# Pairing a minibinder with a strand of a folate-pathway kinase

A glutamate stands out from an exposed strand of the target, 2-amino-4-hydroxy-6-hydroxymethyldihydropteridine pyrophosphokinase from Acidobacteriota. With a neighboring proline and the charged face of a helix, it forms the site for a 67-residue minibinder. Every structure and outcome here is a prediction, and none rests on a binding measurement.

Target sequence: MSAARPFGFALGANLDSPRDAIAAALERLARRFGPLEVAPLYRSEPVSPIPQPEYLNTVALGHGPQEPEELLAGALAVEAELGRRRDLPLGPRRIDLDLLFVGDLERDAPGLRLPHPRLRERRFVLAPLADLVPDLALPPDGRRVGDLLAALPGGPWVKRLRSEDPCC

Starting binder: MKFKFKIKGKDSEPEIEIERASPDYLLVIIKLKNGSTLVVLLEKDENGVFTNKLLFNGEEIEIIVKQ

In silico complex, binder last:
Amino acid sequence: MSAARPFGFALGANLDSPRDAIAAALERLARRFGPLEVAPLYRSEPVSPIPQPEYLNTVALGHGPQEPEELLAGALAVEAELGRRRDLPLGPRRIDLDLLFVGDLERDAPGLRLPHPRLRERRFVLAPLADLVPDLALPPDGRRVGDLLAALPGGPWVKRLRSEDPCC
Amino acid sequence: MKFKFKIKGKDSEPEIEIERASPDYLLVIIKLKNGSTLVVLLEKDENGVFTNKLLFNGEEIEIIVKQ
């Protein structure tokens, strides 16, 4: 029986009802993998040669005994349930789910690299991740999420959505 | 519906949003003070009480929903 580890997913959506897609993905991930801590939503500029709507992005953190392969398979299953086509590399997708890290584990296998190879380059991942775990150190070099975010060069804009609607 | 929350063993009243997906479980969204949310699935126990006990940021959180 494997020891429980923290793990993280990035979620992104920019079609029709992206809030609904993210909520649906979170429900399915939580059903499979248990409670999730979810960062505030961010808006981000699409990185594409084709004009596209802006993205909504967040990250979700869980904790459990699952092996990385199980976590990845679950994420892929959720993408498929919500309408992602794996055989169309540039095809439309309702939700994009990426497995970011599993504890301090490293993987370098076809279809499964941990930490996610582009995590360190993506402000739309690092910003919400830093909201939750700025001090998380990522293998192999042990750099912290907050430091990685601060060191990013200029690039596509990323803006945190405010949750300051009057409730009080 | 009545919620009971304990953080660090103490009763708490966080802001919550409830999504109910079936008669056998509840999906609960708990808004945290730091702007993040906690997404928790509650399943009925043998007594019909929706409950979960989890560890979050090193703190125990107990959630009980009575009908």

The binder's fourth strand pairs with the target strand: Thr37 and Val39 make backbone hydrogen bonds to target Val38 and Leu36, respectively. The glutamate, target Glu37, takes a hydrogen bond from binder Ser36 and is packed against by Leu38 and Phe56. Binder Val40 and Leu54 rest on target Pro35. Along the helix, binder Tyr25, Leu27 and Leu41 meet target Glu27 and Arg31, while binder Glu19 sits near the like charge of Glu27.

Each mutant is built on the baseline, meaning the best design so far, and compared with it.

## Y25W

Y25W is a predicted loss. Binder Tyr25, on the third strand, hydrogen bonds to target Glu27 and Arg31 and packs against the arginine. With tryptophan, the model cannot place the binder confidently. The indole is bulkier and has no hydroxyl to both donate and accept hydrogen bonds, which may suit this charged surface poorly.

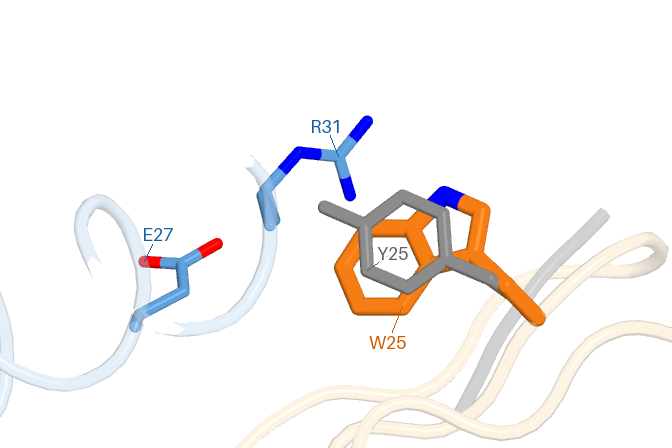
Y25W beside target Glu27 and Arg31, with the old side chain in gray, the new one in orange and target residues in blue. Each close-up shows one of several predicted models, with close polar atoms joined by dashes; the text counts only contacts that most of the models share.

## L38Q

The L38Q mutant ranks lower than the baseline. Binder Leu38, in the middle of the pairing strand, packs on target Glu37, and the glutamine version has no reliable docking arrangement. A glutamate has a nonpolar stem beneath its charge, and leucine plausibly covers that stem better than a polar amide does.

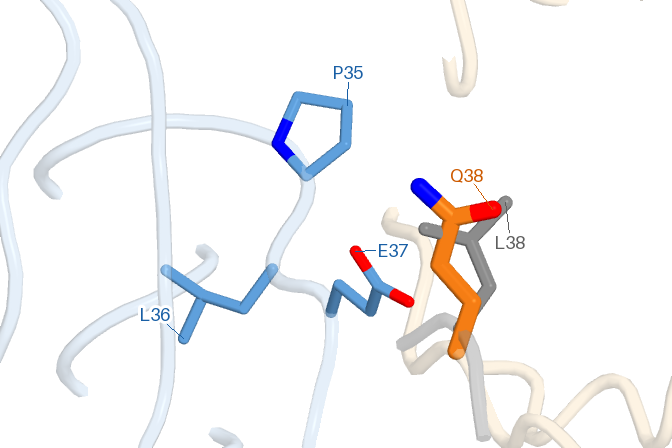
L38Q, laid onto the baseline pose, with target Pro35, Leu36 and Glu37.

## E15L and N34S

Together, E15L and N34S score level with the baseline. Both are in binder loops: Glu15 has no lasting contact with the target, and Asn34 only grazes target Glu37 and Arg160. The mutant's placement is uncertain, so no new contact can be assigned, and the pair is not kept.

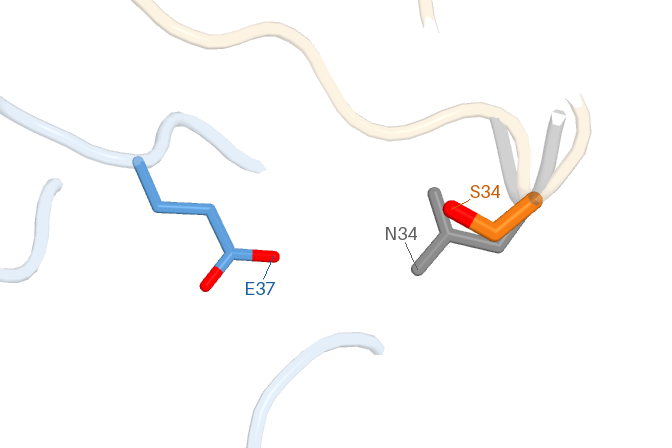
N34S near target Glu37.

## G35W and S36G

With G35W and S36G, the binder is less likely to bind, by the model. At the start of the pairing strand, Gly35 brushes target Pro40 and Arg160, and Ser36 hydrogen bonds to target Glu37. The mutant finds no dependable pose. Tryptophan adds bulk, while glycine removes a hydroxyl and may loosen the strand; either change could be responsible.

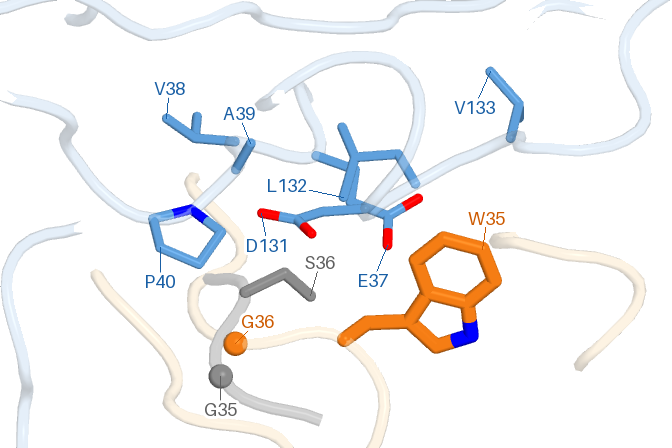
G35W and S36G, laid onto the baseline pose, with target Glu37 through Pro40 and Asp131 through Val133.

## N52P and F56D

The combination of N52P and F56D scores below the baseline. On the binder's fifth strand, Asn52 lightly touches target Pro35 and Phe56 packs on target Glu37. The mutant's docking is unresolved. Aspartate would put a negative charge where a ring meets the glutamate, and proline removes a backbone hydrogen-bond donor, but this pair alone cannot separate the effects.

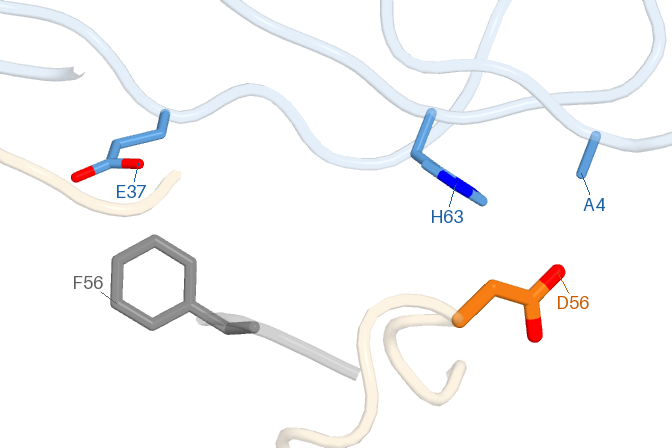
F56D, laid onto the baseline pose, with target Ala4, Glu37 and His63.

## G35F and T37R

G35F with T37R brings no predicted gain or loss. Binder Phe35 only skims target Pro40, Arg160 and Ser163. Binder Arg37 keeps the backbone bond to target Val38, packs on that valine and hydrogen bonds to the backbone of target Ala39. Elsewhere, binder Tyr25 packs on target Glu27 and binder Glu43 forms a salt bridge with target Arg31. The added contacts do not translate into a better design, and the baseline stays.

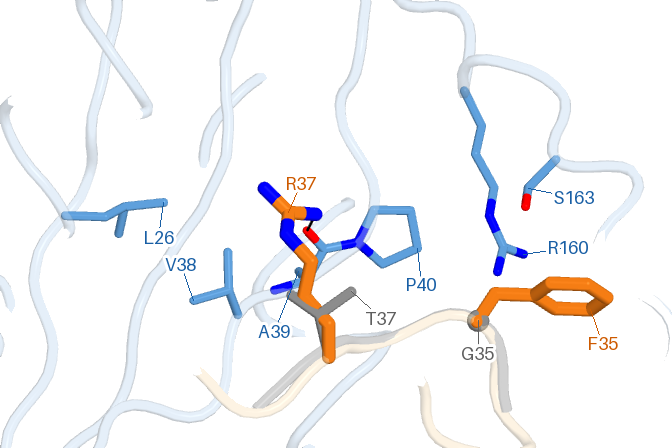
G35F and T37R among target Leu26, Val38, Ala39, Pro40, Arg160 and Ser163.

## E15D

E15D ranks about the same as the baseline. It shortens an acidic side chain in a binder loop that has no steady hold on the target. The mutant is not docked with confidence, and nothing suggests that side-chain length matters here.

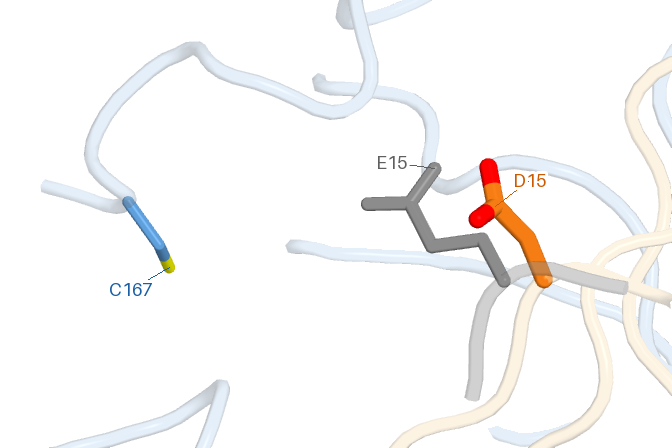
E15D with target Cys167.

## L41D

By the model, L41D leaves the binder about as likely to bind. Binder Leu41, on the pairing strand, packs against target Arg31. Aspartate might seem a natural partner for arginine, but it makes no salt bridge and only grazes target Ala30, Gly34 and Pro35. New packing of binder Asn52 on target Pro35, and of binder Leu55 on target His63, may offset the lost contact.

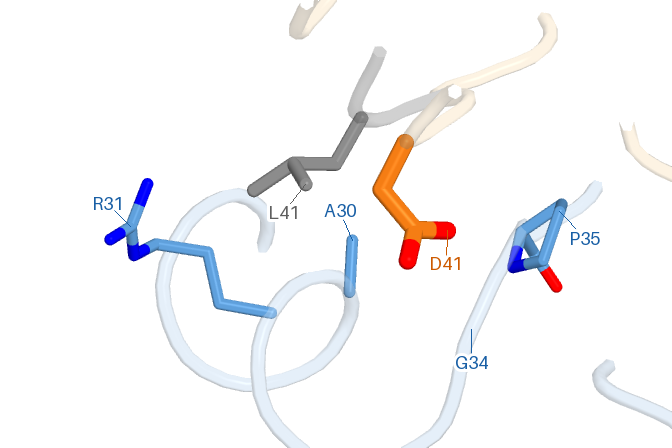
L41D beside target Ala30, Arg31, Gly34 and Pro35.

## N47D

The ranking is essentially unchanged by N47D. Binder Asn47 lies in a loop with no persistent target contact, so the added charge has no obvious partner. The model leaves this mutant's pose uncertain.

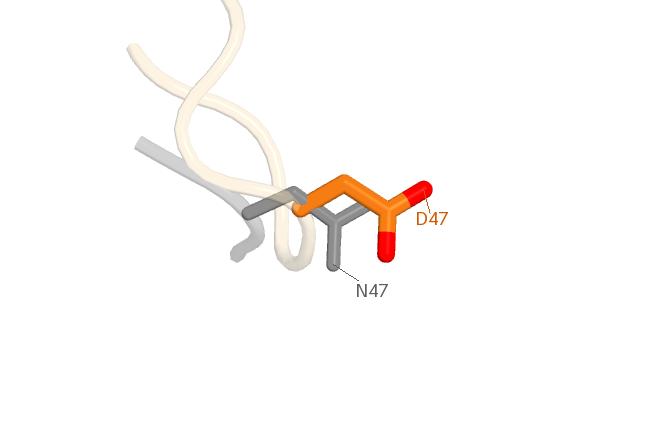
N47D, with no target residue close enough to draw.

## N52P

On its own, N52P scores on a par with the baseline. Proline gives up the faint contact of binder Asn52 with target Pro35. Meanwhile, binder Phe56 gains packing on target Pro35 and Leu36, and binder Glu43 forms a salt bridge with target Arg31. Since proline is tolerated, the earlier loss with N52P and F56D probably comes from the aspartate, consistent with losing a ring and placing like charges together.

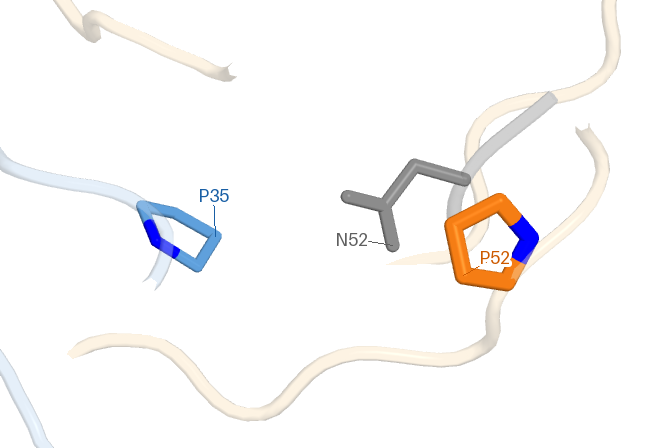
N52P next to target Pro35.

## L38Y

A predicted loss follows from L38Y. Where binder Leu38 packs on target Glu37, tyrosine leaves the complex without a well-defined arrangement. Tyrosine and glutamine differ in size, but both add a polar group and abandon leucine's compact, branched shape. Either feature could matter.

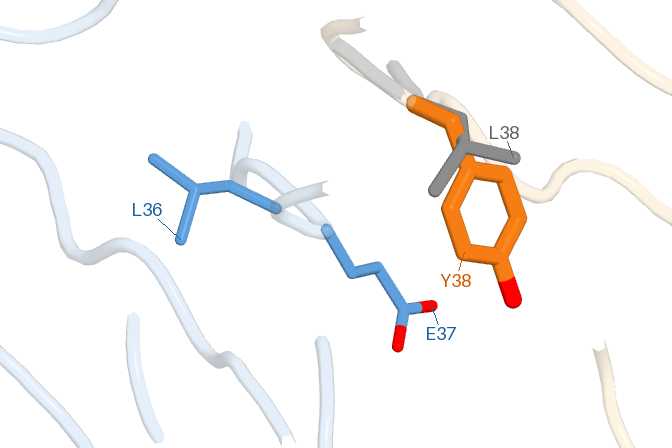
L38Y with target Leu36 and Glu37.

## V39Y

V39Y ranks neither higher nor lower to any clear degree. Like binder Val39, the tyrosine makes a backbone bond to target Leu36 and packs on target Val38, and it also reaches target Leu26 in the helix. There appears to be room for a ring, though filling it brings no advantage. The starting design remains the baseline.

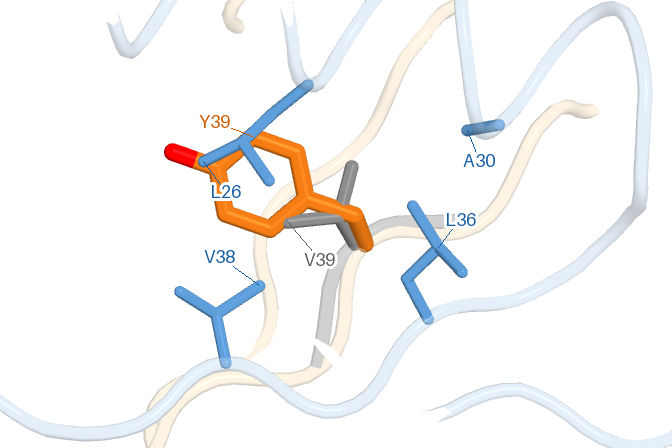
V39Y among target Leu26, Ala30, Leu36 and Val38.

## Y25Q

The Y25Q mutant is more likely to bind, by the model. Binder Gln25 retains the hydrogen bond to target Arg31 but gives up tyrosine's packing there and its bond to target Glu27. The bond from binder Ser36 to target Glu37 also disappears, as does the packing of binder Val39 on target Val38.

Thinner contacts do not explain a gain. Taken with the loss for tryptophan, however, the result suggests that a slim, flexible polar side chain fits beside Arg31 better than a ring. Y25Q enters the baseline.

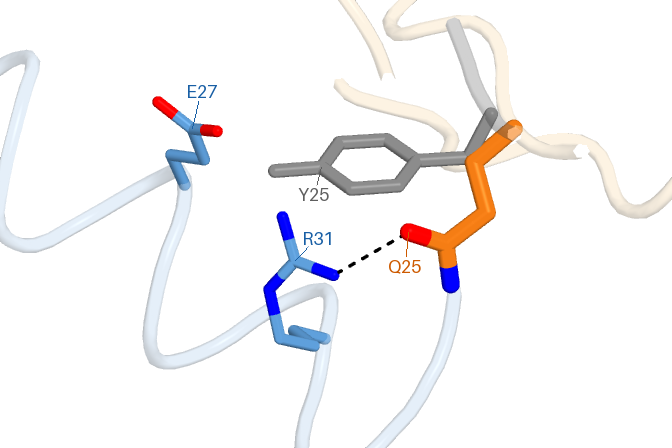
Y25Q facing target Glu27 and Arg31.

## R20K and N57R

Adding R20K and N57R gives a predicted gain. Neither binder Arg20, on the second strand, nor binder Asn57, in a loop, holds a steady target contact beforehand. Lys20 now packs on target Glu27 and forms a salt bridge with it. Arg57 makes a salt bridge with target Glu37 and a hydrogen bond to the backbone of target Leu132.

Both glutamates thus acquire a positive partner, a plausible source of the gain, though neither mutation can be credited alone. Both are carried forward.

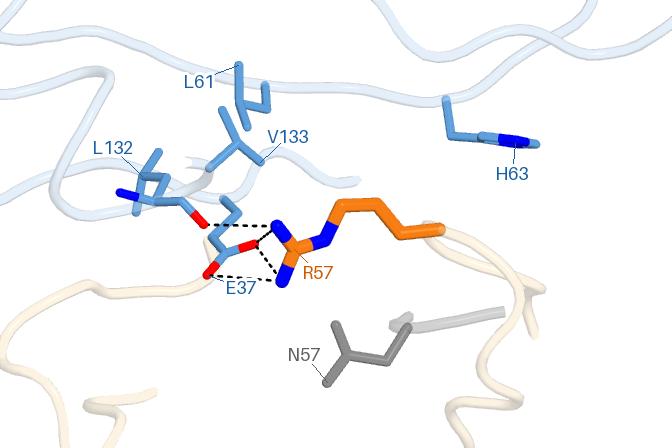
N57R, with the old binder laid onto the new pose, among target Glu37, Leu61, His63, Leu132 and Val133.

## L54F

L54F scores above the baseline. Leucine and phenylalanine at this position on the binder's fifth strand both pack on target Pro35, so the partner is unchanged. Aromatic faces stack well against proline rings, and a broader, flatter contact is a likely explanation. Phe54 is kept.

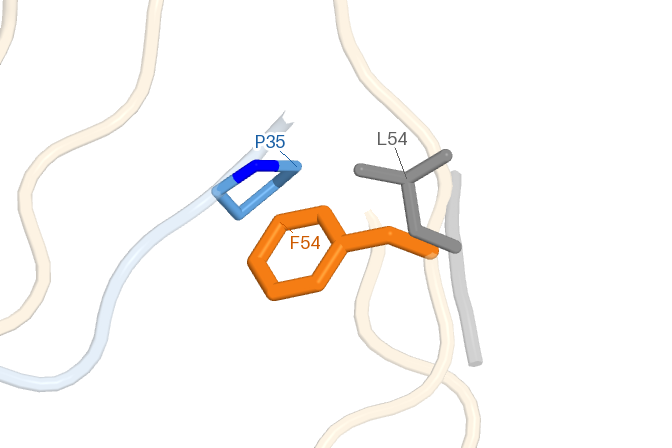
L54F against target Pro35.

## G35Q and R57Y

The mutant carrying G35Q and R57Y ranks alongside the baseline. Binder Gln35 packs on target Pro40, which glycine hardly reaches. Binder Tyr57 trades the salt bridge to target Glu37 and the bond to the Leu132 backbone for a hydrogen bond and packing with Glu37. The mutations may offset each other, or a neutral donor may serve as well as a charge. Neither is retained.

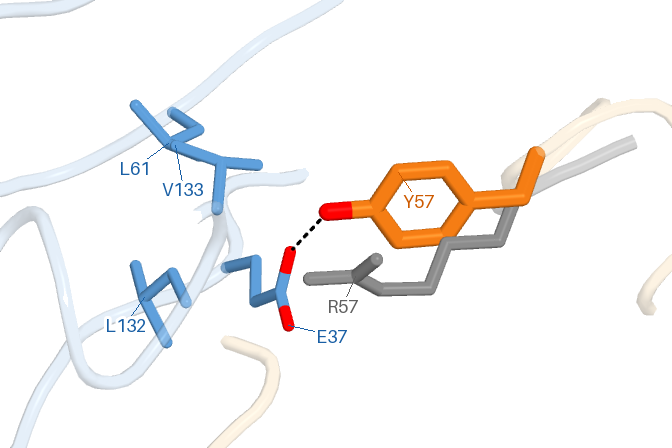
R57Y with target Glu37, Leu61, Leu132 and Val133.

## I18V and I30V

With I18V and I30V, the binder ranks higher. These positions, on its second and third strands, have no steady target contact before or after each loses a methyl group. The contacts offer no explanation, although a change in the binder's own packing is possible. The pair joins the baseline.

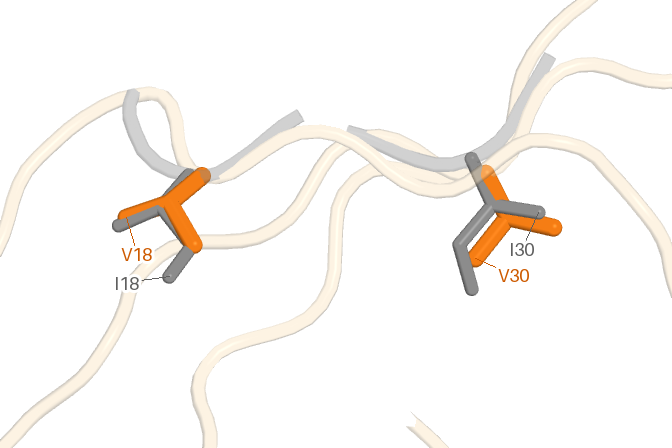
I18V and I30V, with no target residue near enough to draw.

## L38F

L38F makes the binder less likely to bind, by the model. Phenylalanine still packs on target Glu37. Binder Val39 also gains packing on target Leu26, and binder Phe56 on target Leu61 and Gly62, so lost contacts do not account for the result. Because this nonpolar ring loses along with tyrosine and glutamine, polarity cannot be the whole explanation. Leucine's size and shape seem to matter, and it stays.

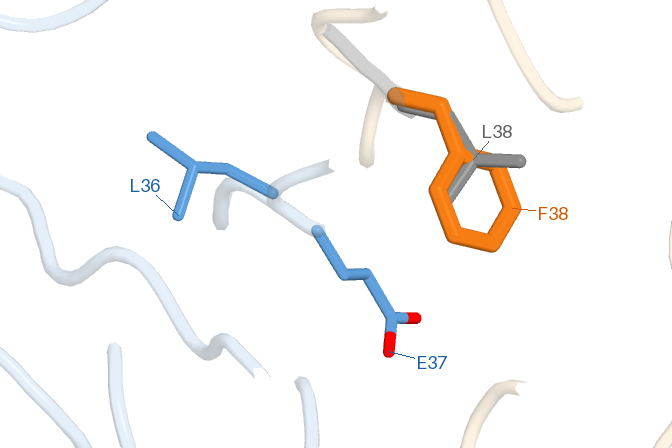
L38F beside target Leu36 and Glu37.

## What the target wants from a binder

The best design carries I18V, R20K, Y25Q, I30V, L54F and N57R. It ranks far higher than the start, and its predicted interface is confident.

Final binder: MKFKFKIKGKDSEPEIEVEKASPDQLLVIVKLKNGSTLVVLLEKDENGVFTNKFLFRGEEIEIIVKQ

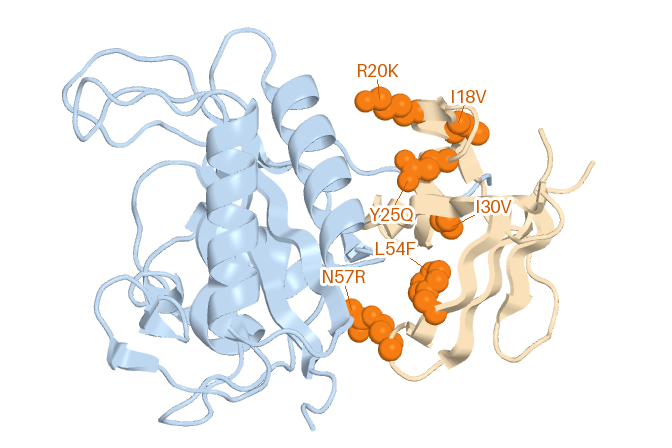
The final complex, with the target in pale blue, the binder in pale orange and side chains that differ from the start as orange spheres.

The predictions favor a binder that pairs with target Leu36 and Val38 through the backbone of its positions 39 and 37. Larger side chains are tolerated at both, without evident benefit.

Around target Glu37, they favor leucine at binder position 38 and phenylalanine at 56, with a hydrogen-bond donor such as Arg57 nearby. Target Pro35 is best covered by an aromatic ring at 54, alongside binder Val40. On the helix, the preferred arrangement has binder Lys20 and Leu27 against target Glu27, and a slim polar Gln25 bonding to target Arg31. Binder Leu41 also packs on that arginine but appears replaceable. Lys20 and Arg57 are supported only as a pair, as are Val18 and Val30 away from the interface.

The predictions disfavor tryptophan at binder position 25, glutamine or an aromatic ring at 38, the combination of Trp35 and Gly36, and probably aspartate at 56. Extra contacts alone are a poor guide here, since several mutants add them without ranking higher.